The target was a heavy-metal-associated domain-containing protein from Micromonospora.

Target sequence: MNDTITYMLAVPGICCDRCESAVRRILEALPGVHRAHVSVAAGRAVVDADPVRVTAALLATALGAAGYPARLERL

Starting nanobody, numbered sequentially rather than by an antibody scheme: QVQLQESGGGLVQAGGSLRLSCVASGRIDDDTQMVWFRQAPGKERKFVAAIYGGSTHYAESVKGRFTISRDNAKNTVHLQMNSLKPEDTAVYYCHSDHVVTGSEYWGKGTQVTVSS

Co-folded model of the target and the binder:
Amino acid sequence: MNDTITYMLAVPGICCDRCESAVRRILEALPGVHRAHVSVAAGRAVVDADPVRVTAALLATALGAAGYPARLERL
Amino acid sequence: QVQLQESGGGLVQAGGSLRLSCVASGRIDDDTQMVWFRQAPGKERKFVAAIYGGSTHYAESVKGRFTISRDNAKNTVHLQMNSLKPEDTAVYYCHSDHVVTGSEYWGKGTQVTVSS
């Protein structure tokens, strides 16, 4: 059984339901991401992932490349 | 460029303790996540523990027994391993992951062997 890590990312560019859906799809398409919960109100994404396959840098880079600069807030 | 060097591995009896250290040659800062992984012979690499800022996370199999910590002034991350079991036998790898630059680095690993 592989372990799961939960990443909390600040994504201030989430402005609406379309941005929320876009960010969720980007994150959930990454290999090893199990689930992403995205909040417009908080400007945050919470990502459950396989820590062997998914690093914080991978998440931030994928979002940044799509125009959603992100910063890891906590594990 | 960061180079990581692990130390502190060795042979220990079950129930014993070891303290691993990972020294970085370059600066590790508040945007650097440090992770310990381990890999037993013939097995896939497994997550052990991560530290970022003041937050830590542990694999369920080591929770309560292992403690990750870091000393930014010395560019060092530690893994305190208590109540060791034979299933903890593995090569332990230090990994750094910079969340702004995307840079990732691996140490060469240190062997931990826990005998019954």

Every structure and every effect on binding described here was computed, not measured.

## Candidate 1: His57Arg

The CDR2 mutation His57Arg weakened the modelled interaction relative to the starting nanobody, which remained the template, the best design so far. Histidine had hydrogen-bonded to the backbone of target Thr4 and rested against Ile5. Arginine may have been too long for this strand, although the candidate could not be placed reliably enough to tell.

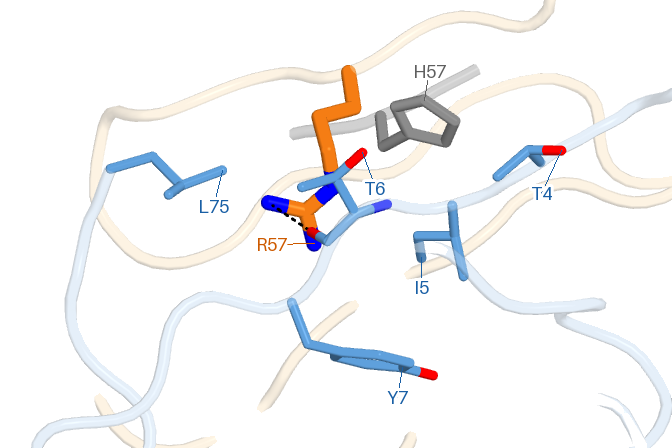
His57Arg beside target Thr4, Ile5 and Thr6, with the old side chain gray, the new one orange and target residues blue. Only one of the repeated predictions is pictured each time, with dashes for its possible hydrogen bonds; the text goes by what most predictions agree on, which may be fewer bonds.

## Candidate 2: Gly102Phe

Gly102Phe, in CDR3, gave a weaker modelled interaction and was dropped. Glycine had only grazed Ala57 in a target helix. No dependable binding geometry emerged, so crowding by the aromatic ring was only a possibility.

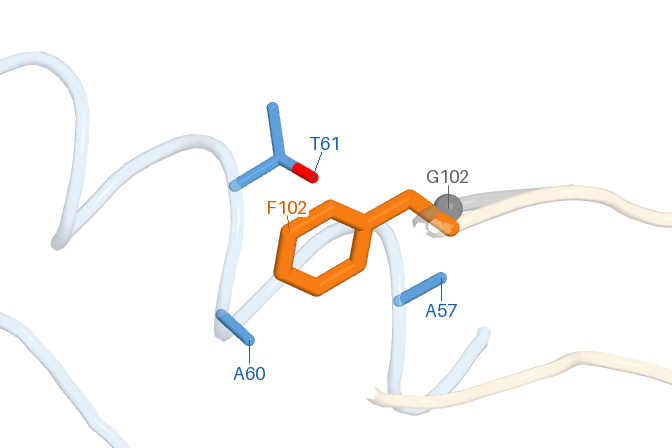
Gly102Phe laid onto the template's pose, near target Ala57, Ala60 and Thr61.

## Candidate 3: Val99Ile

The modelled interaction became weaker with Val99Ile. This CDR3 valine had nestled against target Ala56 and Leu72. Isoleucine adds just one carbon, which suggested a snug site, but its placement was uncertain. Valine was retained.

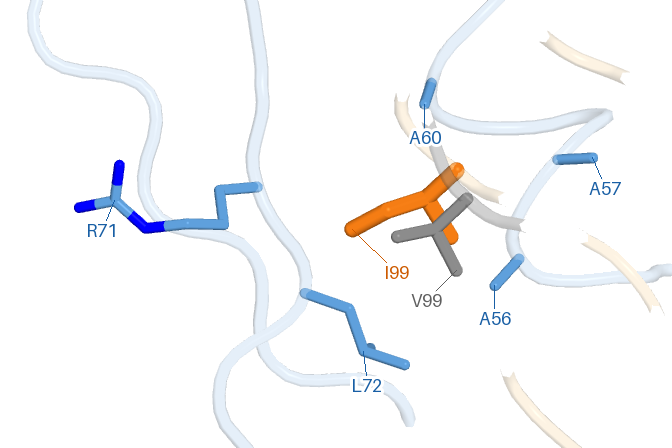
Val99Ile with target Ala56, Ala57 and Leu72.

## Candidate 4: Tyr52His and Glu104Gly

Together, Tyr52His and Glu104Gly weakened the modelled interaction, and neither was kept. In CDR2, Tyr52 had hydrogen-bonded to the backbone of target Leu72 and lain against Leu72 and Leu75. In CDR3, Glu104 had hydrogen-bonded to target Thr55. The new complex was poorly defined, and either mutation could have been responsible.

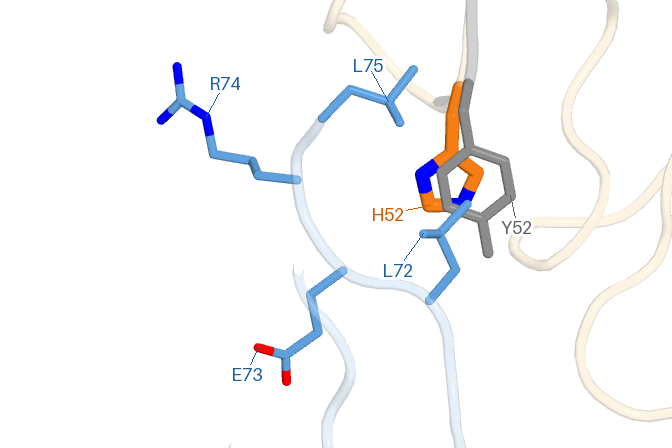
Tyr52His beside target Leu72 through Leu75.

## Candidate 5: Thr56Leu and His98Ile

Pairing Thr56Leu in CDR2 with His98Ile in CDR3 made the modelled interaction weaker, so the template stood. The original residues had made only glancing contact with target Leu75 and Ala57, respectively. Both replacements were more hydrophobic, but without a trustworthy structure the loss went unexplained.

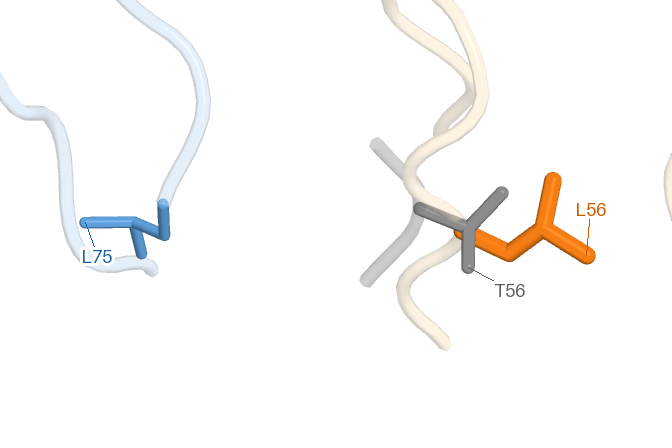
Thr56Leu near target Leu75.

## Candidate 6: Tyr52Val and Glu104Thr

A weaker modelled interaction followed from Tyr52Val with Glu104Thr, and the pair was discarded. Valine lacks the ring and hydroxyl that tyrosine had offered to target Leu72, while threonine has less reach than glutamate toward target Thr55. The binding orientation was uncertain, and the two effects could not be separated.

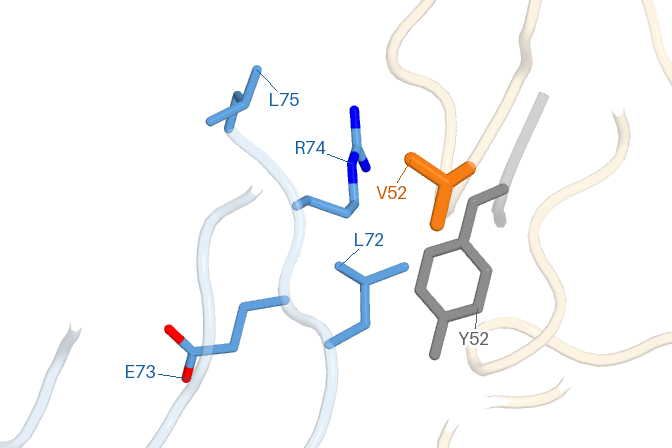
Tyr52Val beside target Leu72 through Leu75.

## Candidate 7: Gly102Leu

Gly102Leu weakened the modelled interaction and was set aside. Like phenylalanine, leucine added bulk where glycine had skimmed target Ala57, and it too left the nanobody without a reliable position on the target.

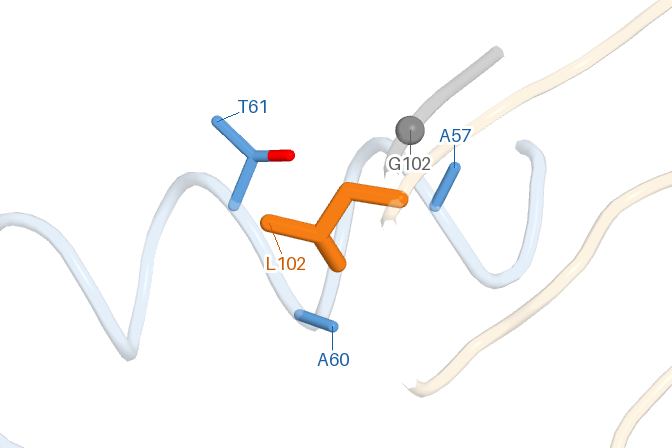
Gly102Leu near target Ala57, Ala60 and Thr61.

## Candidate 8: Gln33Asn and His57Gln

With Gln33Asn and His57Gln, the modelled interaction became far stronger, and this candidate became the template. In CDR1, Asn33 kept light contact with target Tyr7, Leu72 and Leu75 but no longer reached Ala56. Gln57 hydrogen-bonded to the target backbone at Thr6 instead of Thr4, and packed against Ile5, Thr6 and Leu75.

Elsewhere, binder Phe47 gained contact with target Ile5, and binder Tyr52 with target Glu73. Binder Ser55 exchanged its packing against target Leu75 for a hydrogen bond to that residue's backbone. A neutral, flexible amide at position 57 plausibly suited the target strand better than histidine or arginine, but neither mutation was tested alone.

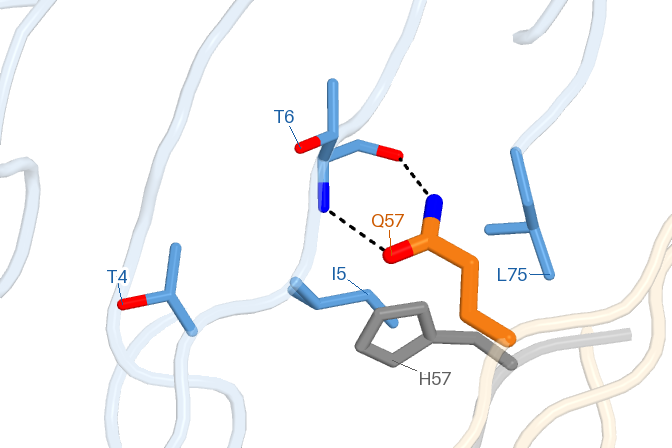
His57Gln among target Thr4, Ile5, Thr6 and Leu75.

## Candidate 9: Asn33Tyr and Thr56Asp

Asn33Tyr combined with Thr56Asp left the modelled interaction far weaker than that of the new template, and both were rejected. The two positions had lain close to target Leu75. A bulky ring or an added negative charge might have disturbed that region, but no credible arrangement emerged to distinguish these causes.

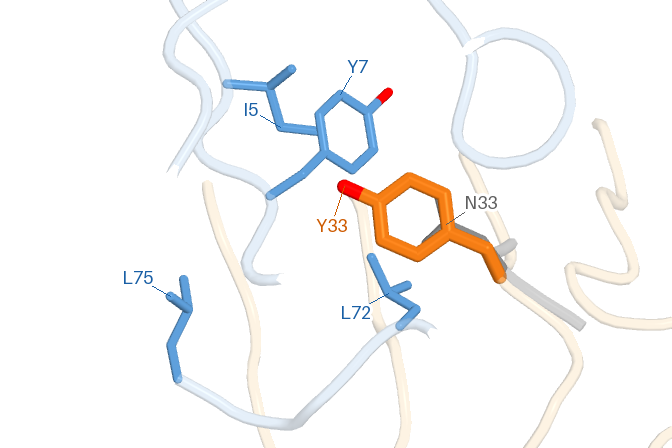
Asn33Tyr with target Ile5, Tyr7, Leu72 and Leu75.

## Candidate 10: Gly102Leu

On this template, Gly102Leu left the modelled interaction about the same and was not adopted. Leucine now packed against target Ala57, without evident benefit. Comparison with candidate 7 showed that a mutation's effect could depend on the rest of the interface.

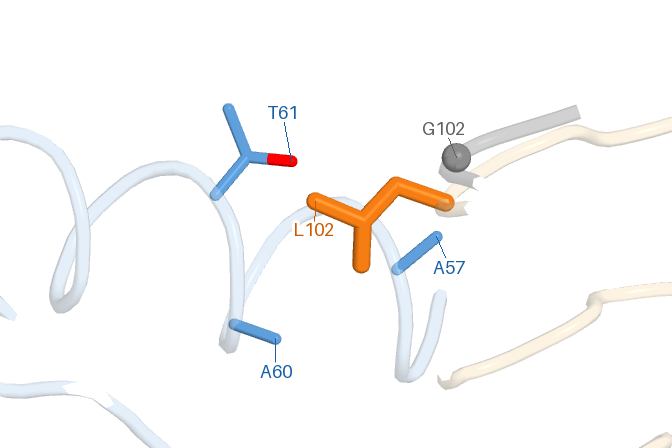
Gly102Leu beside target Ala57, Ala60 and Thr61.

## Candidate 11: Ile51Val and Gly102Phe

The modelled interaction weakened when Ile51Val accompanied Gly102Phe, leaving the template in place. In CDR2, Val51 brushed target Leu75 as isoleucine had. Phe102 lay against target Ala57 and Ala60, and binder Asn33 gained packing with target Leu72. These added contacts did not explain the loss, which could not be assigned to either mutation.

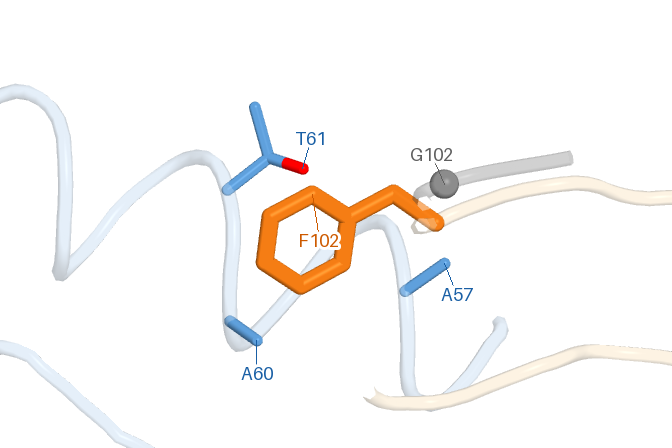
Gly102Phe beside target Ala57, Ala60 and Thr61.

## Candidate 12: Ala50Lys

Ala50Lys made the modelled interaction much weaker and was discarded. The small CDR2 alanine had sat just within reach of target Ile5 and Leu75. A long, charged lysine probably fitted poorly beside these hydrophobic residues, though the complex was too uncertain to confirm it.

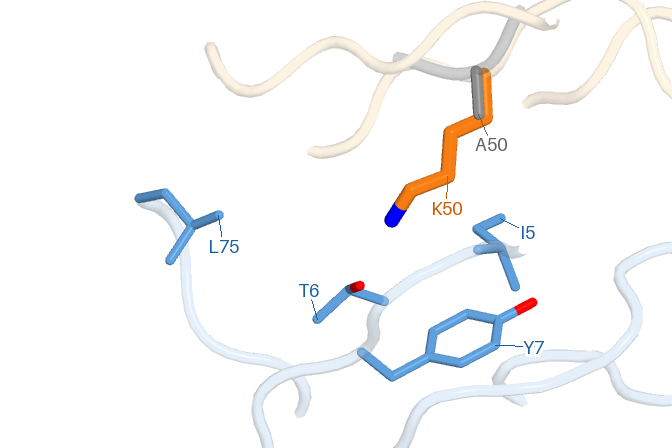
Ala50Lys near target Ile5, Thr6, Tyr7 and Leu75.

## Candidate 13: Glu104Tyr

Glu104Tyr greatly weakened the modelled interaction, so glutamate stayed. It had both hydrogen-bonded to and packed against target Thr55, whereas tyrosine made no persistent contact with the target. A large, neutral ring was apparently a poor substitute for an acidic side chain here.

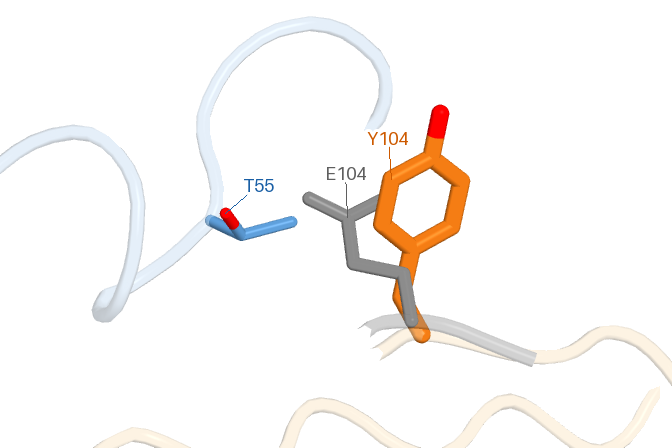
Glu104Tyr with target Thr55.

## Candidate 14: Gly102Ala

Gly102Ala strengthened the modelled interaction and was carried into the template. Alanine lightly touched target Ala57 and Thr61. Binder Asn33 gained packing against target Leu72 while binder Val99 lost it, and binder Glu104 loosened its contact with target Thr55. These exchanges offered no clear explanation. A methyl group may have restrained the flexible loop without the bulk of leucine or phenylalanine.

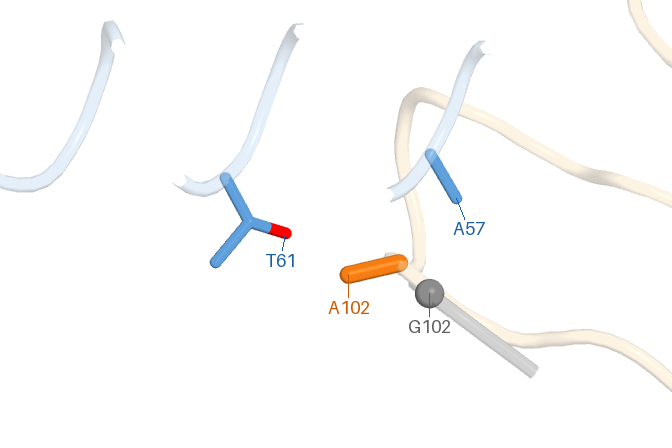
Gly102Ala near target Ala57 and Thr61.

## Candidate 15: Ser55Thr

The modelled interaction was essentially unchanged by Ser55Thr, and the template kept serine. Threonine, which also carries a hydroxyl, preserved the hydrogen bond from CDR2 to the backbone of target Leu75. Its added packing against target Arg74 and Leu75 brought no clear advantage.

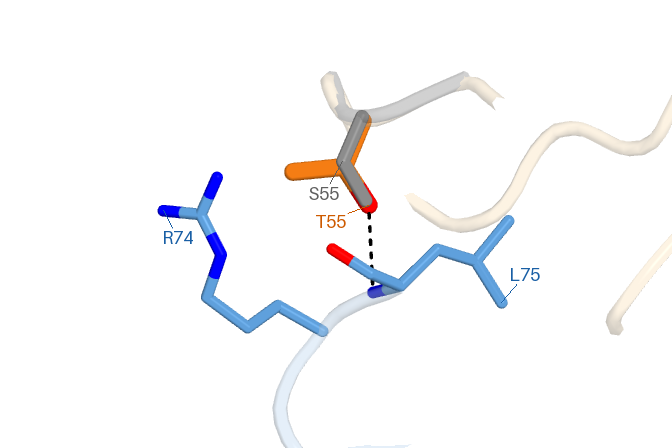
Ser55Thr beside target Arg74 and Leu75.

## Candidate 16: Glu104Asp

Glu104Asp made little difference to the modelled interaction and was not retained. In this template glutamate only grazed target Thr55, and aspartate had no lasting target contact. Tyrosine had also lost contact, at far greater cost, so charge or size may have mattered more than touching Thr55, although the templates differed.

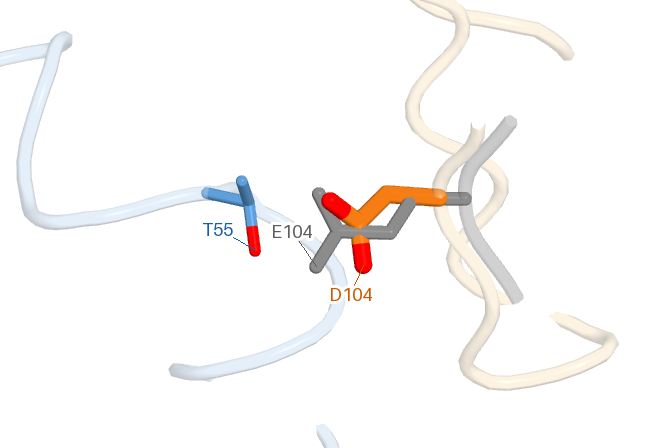
Glu104Asp with target Thr55.

## Candidate 17: Ser55Glu

Ser55Glu produced a far weaker modelled interaction and was rejected. The hydrogen bond to the backbone of target Leu75 disappeared, and glutamate merely skimmed Arg74 and Leu75, forming no salt bridge. Binder Val99 and Glu104 regained packing against target Leu72 and Thr55, respectively, without compensating. Since threonine had been tolerated, position 55 seemed to need a short hydrogen-bond donor.

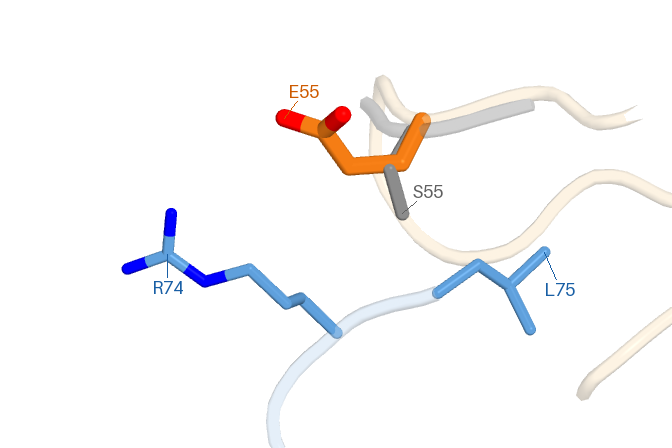
Ser55Glu beside target Arg74 and Leu75.

## Candidate 18: His98Gln

The modelled interaction grew stronger with His98Gln, which joined the template. Both histidine and glutamine made only marginal contact with target Ala57, so direct contacts did not explain the gain. An effect on the shape of CDR3 was possible.

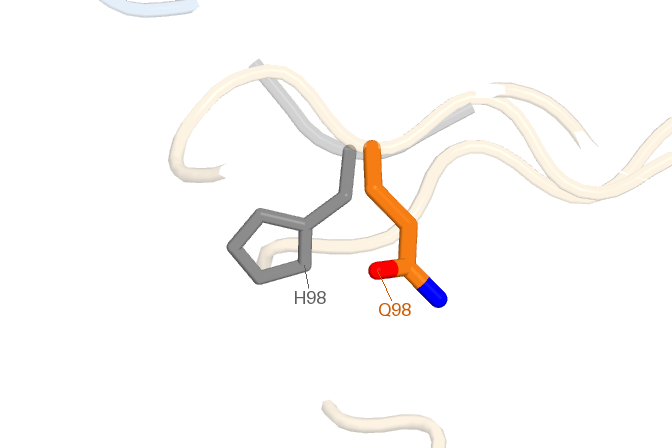
His98Gln, with no target residue close enough to be drawn.

## The resulting design

Candidate 18 was the best overall. It carried Gln33Asn, His57Gln, His98Gln and Gly102Ala, and its modelled interaction was far stronger than that of the starting nanobody, with a confidently predicted interface.

Final sequence: QVQLQESGGGLVQAGGSLRLSCVASGRIDDDTNMVWFRQAPGKERKFVAAIYGGSTQYAESVKGRFTISRDNAKNTVHLQMNSLKPEDTAVYYCHSDQVVTASEYWGKGTQVTVSS

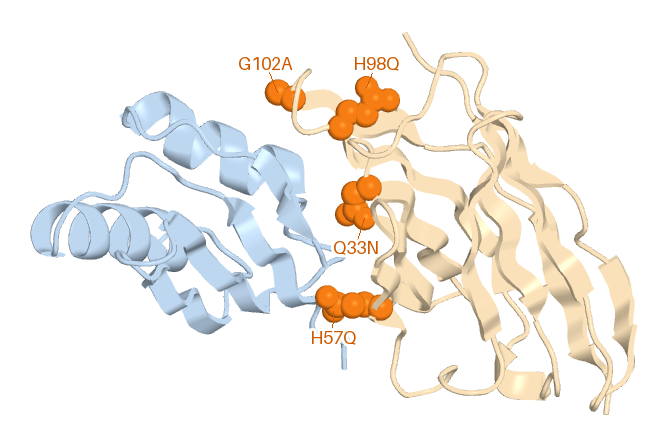
The final complex, with the target pale blue, the binder pale orange and side chains that differ from the start as orange spheres.

The predictions favored a binder that hydrogen-bonded to the target's backbone while covering nearby hydrophobic side chains. In CDR2, this meant a neutral amide at Gln57 for target Ile5 and Thr6, a small hydroxyl residue at position 55 for target Leu75, and aromatic Tyr52 along target Leu72 through Leu75. Binder Asn33 also packed against target Leu72. In CDR3, Asp97 bonded to the backbone of target Ala56 and Ala57, and compact Val99 rested against target Ala56. Framework Phe37 and Phe47 covered target Pro51, though they, like Asp97, were never varied.

At the binder's margins, the predictions favored glutamine at 98, alanine at 102 and an acidic residue at 104. They disfavored long, charged side chains at 50, 55 and 57, extra bulk at 99, and aromatic rings at 102 and 104.